Mutating a minibinder against 6-carboxy-5,6,7,8-tetrahydropterin synthase

The target is bacterial 6-carboxy-5,6,7,8-tetrahydropterin synthase.

Target sequence: MFKIKSEIQFDTAHYLSGYKGKCSNIHGHRYRLIAKLKSETLHEDGQLRGMVDDFSNFKGALKEIEEIFDHKLVIENNDEGKALARKLEDLPNNFDIYFVNYRPTAEEMSRDIFNMLKAKGLSVCEVELFETPNNSCIYTED

Starting binder sequence: GEEELSEEELEALNRLLERGLENAQEKIDEYEENGGYYEDTHDSEEPYYFMKQLYELFAEALANR

Co-folded model of the target and the binder:
Amino acid sequence: MFKIKSEIQFDTAHYLSGYKGKCSNIHGHRYRLIAKLKSETLHEDGQLRGMVDDFSNFKGALKEIEEIFDHKLVIENNDEGKALARKLEDLPNNFDIYFVNYRPTAEEMSRDIFNMLKAKGLSVCEVELFETPNNSCIYTED
Amino acid sequence: GEEELSEEELEALNRLLERGLENAQEKIDEYEENGGYYEDTHDSEEPYYFMKQLYELFAEALANR
């Protein structure tokens, strides 16, 4: 079994709709995302000979994830979130919003990112998403 | 025309924005008090500028209520 990893960081604001506590307030994090790809075998010939995947291709996929979340306000797509977005869209500040169909917890975001990487054709086996330097969620599919 | 938000919906939205403004200000103050560092920045200045952008967004939203 071979694994390769790479990581990115992004700044994202969110809130947990319906949560009782501080996480119901709109707040921001410097997220750190570590992704791992796996393979039982290495490529046998060609440009990728001896590799699980090209790090350039892997980093390109992670850059696309970064562009989705970086400097965004992530809003759950419900009546509350739609009203918030309408209020903000008329402002000259032109702040970027990203809608999600889940409560944007570290768990849900890590699973979403895992699925995005999988959909890009990567052999992803693990995503670790840090909300703070010390607190992360690890999502895996073996 | 048609009303976009009820008074109850507008009040709830304003409270959400007010709490967001307070959180952003608190983070800005922490960063400035600690000489440009605080624990969850990973030694980057980008979180500070992001909080300032959020502050400005929420302040503008509240000014237009």
């Amino acid at each position: 079994m071979f694994k390769i990893k790479s990581e990115i960081q992004f700044d994202t604001a969110h809130y947990l709709s319906g949560y009782k506590g501080k996480c119901s307030n709109i707040h921001g994090h410097r997220y750190r995302l570590i992704a791992k790809l796996k393979s039982e075998t290495l490529h046998e010939d060609g440009q990728l000979r001896g590799m699980v995947d090209d790090f350039s291709n892997f980093k390109g996929a992670l850059k696309e994830i970064e562009e989705i979340f970086d400097h965004k306000l992530v809003i759950e797509n419900n009546d509350e979130g739609k009203a918030l977005a309408r209020k903000l869209e008329d402002l000259p500040n032109n702040f970027d919003i990203y809608f999600v169909n889940y409560r944007p917890t570290a768990e849900e975001m890590s699973r979403d990112i895992f699925n995005m990487l999988k959909a890009k054709g990567l052999s992803v086996c693990e995503v670790e998403l840090f909300e703070t330097p010390n607190n992360s969620c690890i999502y895996t599919e073996d | 025309g048609e009303e976009e938000l009820s008074e109850e919906e507008l009040e709830a939205l304003n409270r959400l924005l007010e709490r967001g403004l307070e959180n952003a200000q608190e983070k800005i103050d922490e960063y400035e008090e600690n000489g440009g560092y605080y624990e969850d920045t990973h030694d980057s200045e980008e979180p500070y500028y992001f909080m300032k952008q959020l502050y400005e967004l929420f302040a503008e939203a509240l000014a237009n209520r």

All structures and outcomes here are computed predictions, and none has been tested in the lab.

The first mutant is L17I+P47F. Binder L17, in helix 1, rests on target L84, while binder P47, in helix 2, touches target R30. The mutant ranks higher and becomes the running best. I17 adds target K87, and F47 spreads across target D11, G28, H29 and R30. Binder E46 also gains a salt bridge to that arginine. The broad ring probably covers surface that proline cannot reach, though either mutation could contribute.

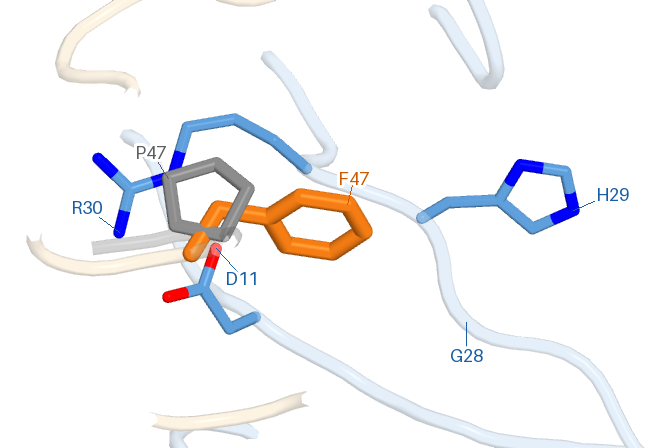
P47F beside target D11, G28, H29 and R30, with the old side chain gray, the new one orange and target residues blue. Each close-up shows one of several predicted models, with close polar atoms joined by dashes; some don't hold up in repeat predictions, and the text doesn't count them.

H42F+Y49E changes a loop histidine with a backbone hydrogen bond to target R30, and a helix 2 tyrosine with no lasting contact. Predicted binding is about the same, so neither is kept. F42 lies against target R30, R32, F130, T132 and P133, but the hydrogen bond goes and binder D40 leaves P133. Gains and losses may cancel.

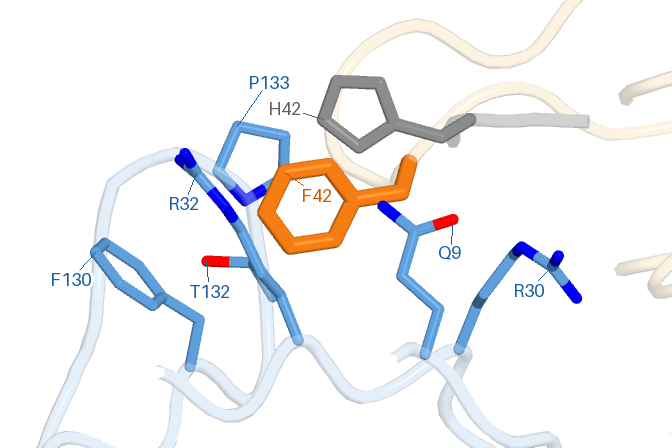
H42F with target R30, R32, F130, T132 and P133.

In L5N+M51L+A61M, the loop leucine sits on target A83, while in helix 2 the methionine grazes target G28 and the alanine meets target K87. This mutant ranks far lower. M61 reaches target L88 and L91, but N5 gives up A83 and L51 has no stable partner. Losing a nonpolar contact may matter, though the contacts hardly explain so large a drop.

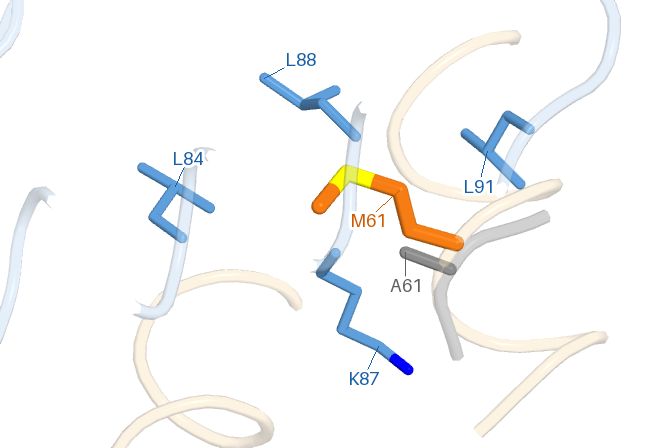
A61M with target K87, L88 and L91.

Next is R19P+E46I+N64I. Binder R19 touches target N25, binder E46 pairs with target R30 and touches H71, and binder N64 skims target K87 and L91. Predicted binding is weaker. P19 still meets N25, but proline probably strains helix 1. I46 removes a negative charge near acidic target D11 and D70, at the price of the salt bridge.

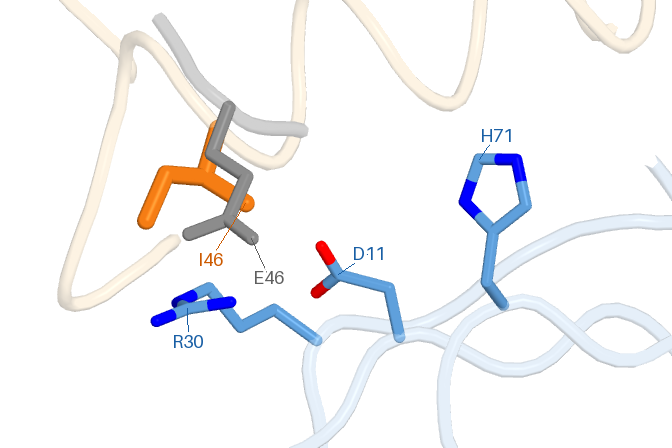
E46I with target D11, R30 and H71.

D40A+F50V+L57V alters a loop contact with target P133 and two helix 2 residues. Binder F50 covers target D11, T12, A13, H71 and F95, and binder L57 meets target L88 and F95. The design ranks much lower and cannot be placed reliably on the target. Shrinking all three side chains probably removes too much packing.

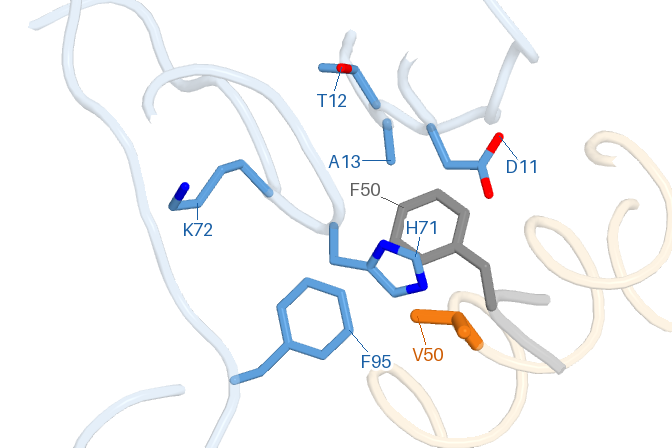
F50V, overlaid on the earlier design's pose, with target D11, T12, A13, H71 and F95.

L13V+E60Q replaces a helix 1 leucine lying on target A83 and L84, and a helix 2 glutamate against target L91, P92 and N93. The ranking barely moves, and the running best stays. V13 keeps both partners and adds target K87, while Q60 loses only N93. Apparently neither leucine's length nor glutamate's charge is essential here.

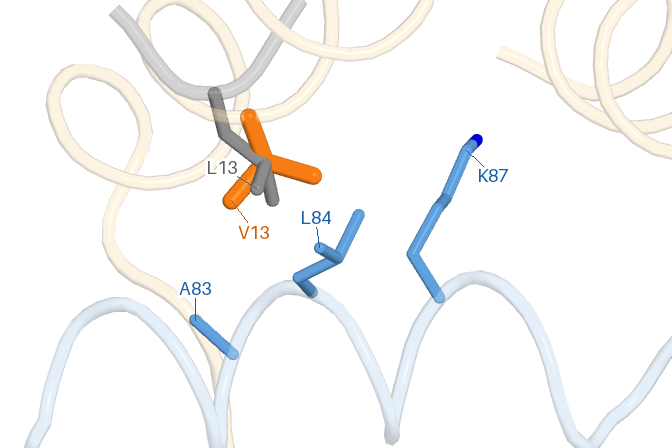
L13V with target A83, L84 and K87.

E56R+F58R+N64V falls within helix 2. Binder F58 nestles against target I26 and L88, whereas the other two only brush the target. Predicted binding is far weaker, with no dependable pose. A likely cause is the cost of burying arginine's charge between nonpolar side chains.

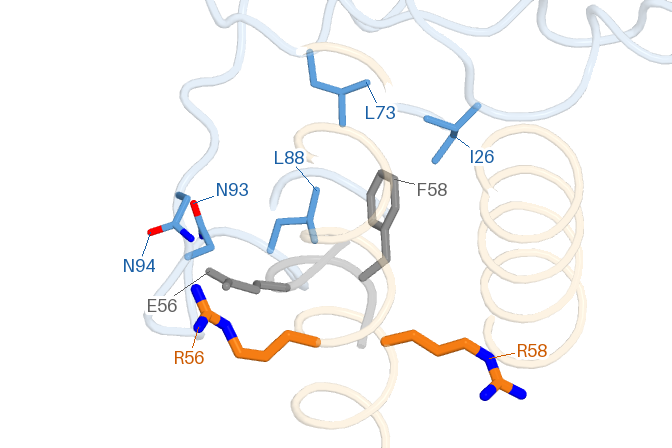
F58R and E56R with target I26, L73, L88 and N93.

H42Y+F58L revisits the histidine bonded to target R30 and the phenylalanine on target I26 and L88. It ranks about level with the running best and is not adopted. Y42 covers the same patch as F42 did and hydrogen bonds to target R32, while L58 holds I26 but loses L88. Leucine may be adequate here, or the tyrosine may offset its cost.

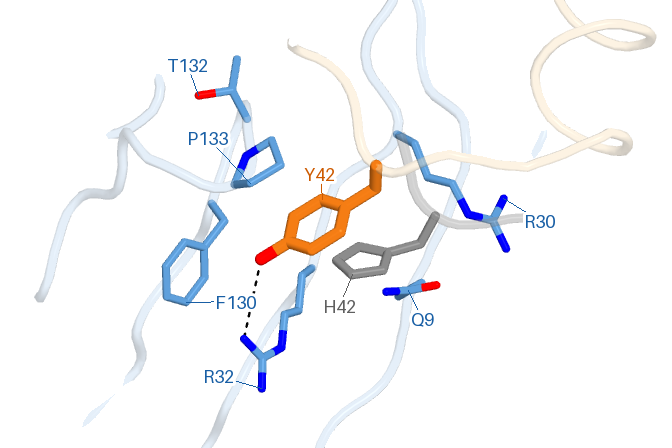
H42Y with target R30, R32, F130, T132 and P133.

In E2L+R19K+H42D, the glutamate near the binder's N terminus has no regular partner, the arginine touches target N25, and the histidine bonds to target R30. Predicted binding is stronger, and all three mutations join the running best. L2 now leans on target R86 and K87, K19 keeps N25, and D42 only grazes target Q9. Leucine plausibly suits the nonpolar stems of those basic residues, but its effect is not isolated.

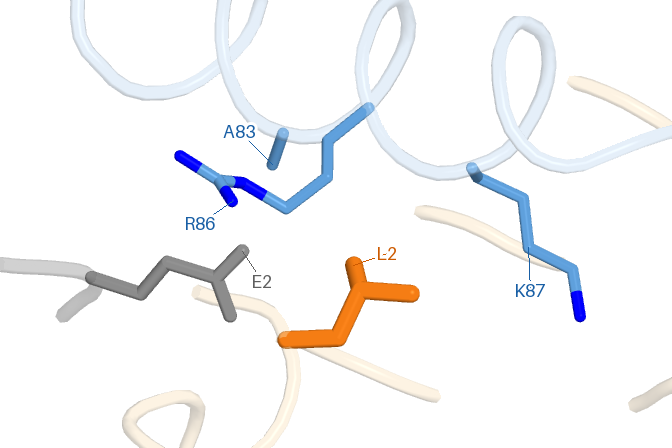
E2L, with the old binder overlaid on the new pose, near target A83, R86 and K87.

E7P+L10K+E46P changes two helix 1 residues without steady target contacts, plus the glutamate paired with target R30. It ranks far lower, and its placement is uncertain. Proline lacks the backbone NH used in helical hydrogen bonds, so disturbed helices may compound the loss of the salt-bridging acid.

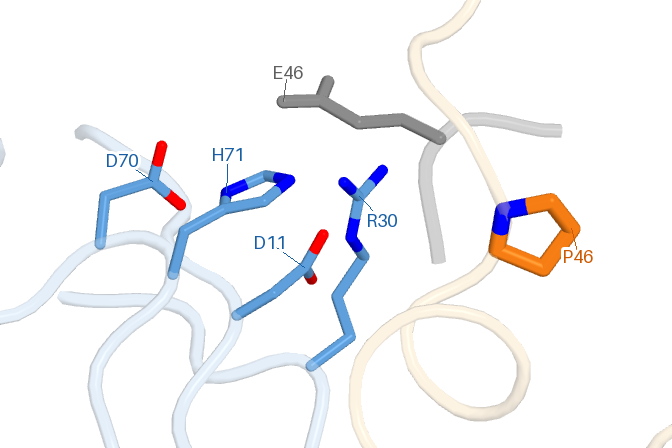
E46P, overlaid on the earlier design's pose, with target D11, R30, D70 and H71.

In G1D+D43Y+F47Y, the glycine skims target R86, the loop aspartate holds target R30 by a salt bridge and a backbone hydrogen bond, and the phenylalanine covers target D11 and G28 through R30. Predicted binding comes out weaker. D1 pairs with R86 and Y47 hydrogen bonds to the G28 backbone. However, Y43 loses both polar links to R30, and binder T41 and Y47 no longer touch it. The looser hold on that arginine probably outweighs the new bonds.

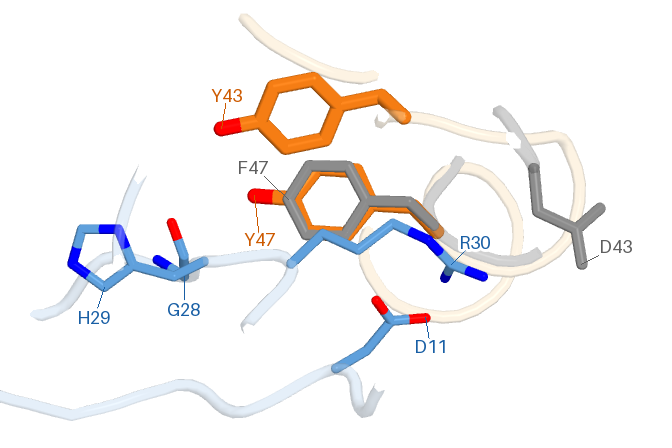
F47Y and D43Y with target D11, G28, H29 and R30.

L13M+L54W+F58W swaps three nonpolar helix residues: binder L13 on target A83 and L84, binder L54 on target A13 and F95, and binder F58 on target I26, L73 and L88. The result ranks much lower, with no clear binding position. Two tryptophans may be too bulky for this surface.

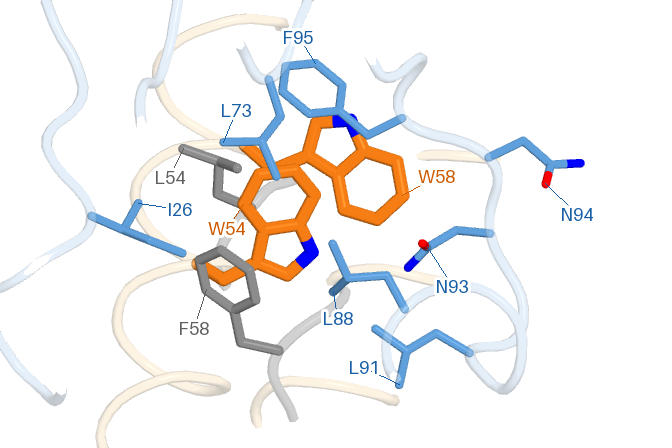
L54W and F58W with target I26, L73, L88 and F95.

F47K+F50Y+F58L replaces three helix 2 phenylalanines, whose contacts run from target R30 past H71 and F95 to L88. Predicted binding is much weaker, and no trustworthy pose emerges. Since F58L appeared earlier without a net penalty, suspicion falls on lysine near positively charged target R30, or on the added hydroxyl at binder position 50.

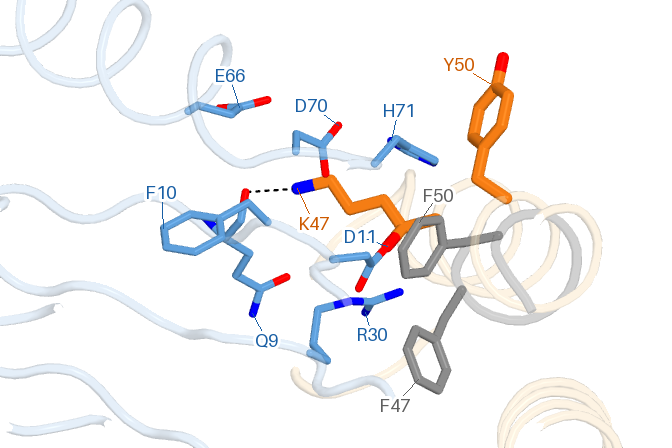
F47K and F50Y with target D11, R30, D70 and H71.

G1E+F50V changes the glycine grazing target R86 and the ring spanning target D11 through A13, H71 and F95. This pair ranks lower. E1 finds no lasting partner, V50 loses T12 and A13, and binder L54 also slips off A13. Valine seems too small to fill the ring's place.

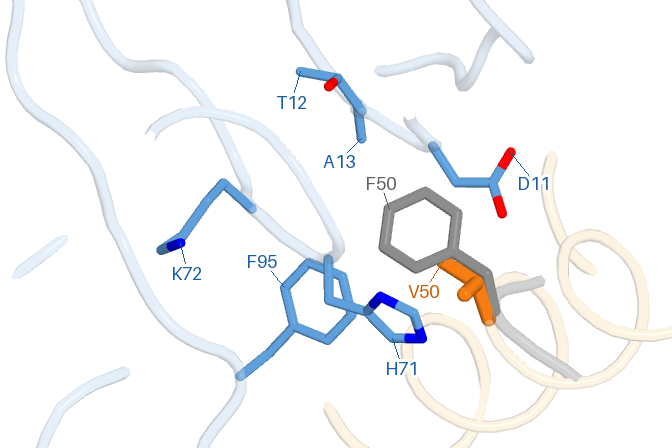
F50V with target D11, T12, A13, H71 and F95.

D40E+D43L+L54V alters the loop aspartates that meet target P133 and R30, along with the leucine on target A13 and F95. Predicted binding is far weaker. V54 retains both partners, but E40 and L43 lose theirs, and binder T41 leaves R30. The contacts point to the loop, again suggesting that the acid at binder position 43 matters.

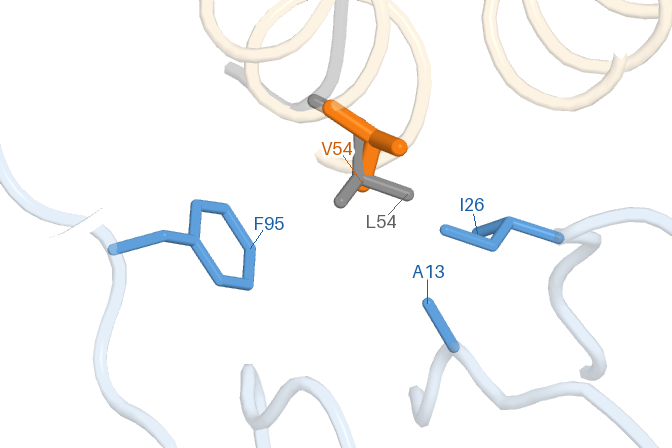
L54V with target A13, I26 and F95.

In N23F+F58Y+R65M, the helix 1 asparagine hydrogen bonds to the backbone of target I26 and touches H27. The phenylalanine sits on target I26, L73 and L88, and the terminal arginine brushes target K87. The mutant ranks far lower. F23 touches target H27 and G28 but cannot make the hydrogen bond, Y58 loses L73, and M65 settles on K87. Binder D43 also loses its bonds to target R30. The missing polar links may be responsible, as may a hydroxyl in a nonpolar patch.

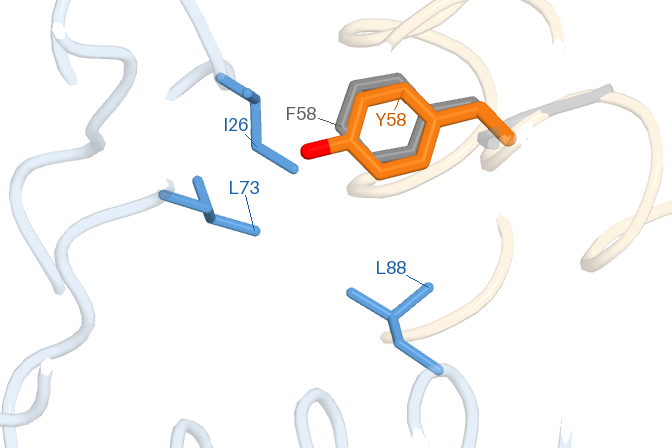
F58Y with target I26, L73 and L88.

N23F+F47Y changes the asparagine bonded to target I26 and the ring over target D11 and G28 through R30. Predicted binding is much weaker, and the pose is unresolved. Both mutations appeared in earlier lower-ranking mutants, but neither alone. Losing asparagine's hydrogen bond is a plausible part of the cost.

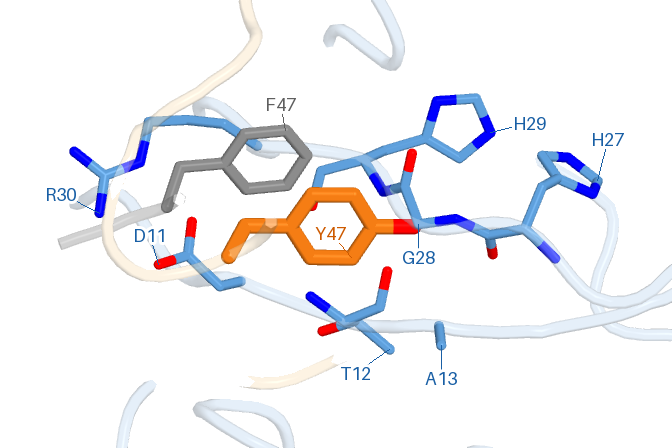
F47Y, overlaid on the earlier design's pose, with target D11, G28, H29 and R30.

The best design overall carries E2L+L17I+R19K+H42D+P47F. It ranks far higher than the start, and its interface is predicted with confidence.

Final binder sequence: GLEELSEEELEALNRLIEKGLENAQEKIDEYEENGGYYEDTDDSEEFYYFMKQLYELFAEALANR

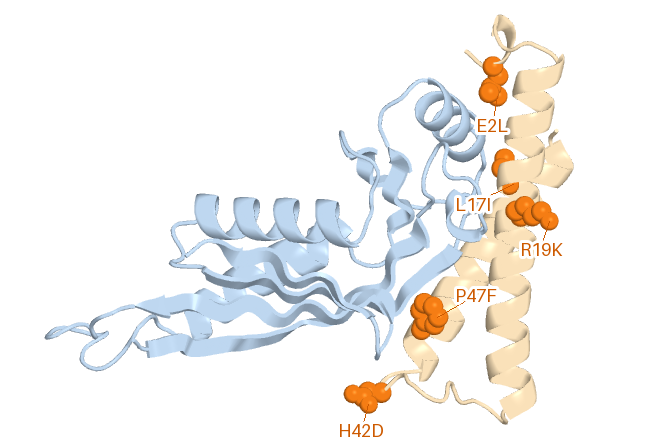
The final complex, with the target pale blue, the binder pale orange and side chains that differ from the start as orange spheres.

Against this target, the predictions favor a closely fitted nonpolar face on binder helix 2: phenylalanine at 47 over target G28 through R30, phenylalanine at 50 and leucines at 54 and 57 around target F95, and phenylalanine or perhaps leucine at 58 against target I26. Aliphatic side chains at binder positions 2, 5, 13 and 17 cover the target helix around A83 through K87. The favored polar contacts are binder N23 to the target I26 backbone, and acidic binder D43 and E46 to target R30. Binder positions 13, 42 and 60 appear to allow some variety.

Because the mutations came in groups, the warnings are inferences. The predictions disfavor prolines introduced into the helices, valine or tryptophan in the central nonpolar face, charges or hydroxyls at its phenylalanine positions, and hydrophobic replacements for the binder's polar anchors at 23, 43 and 46.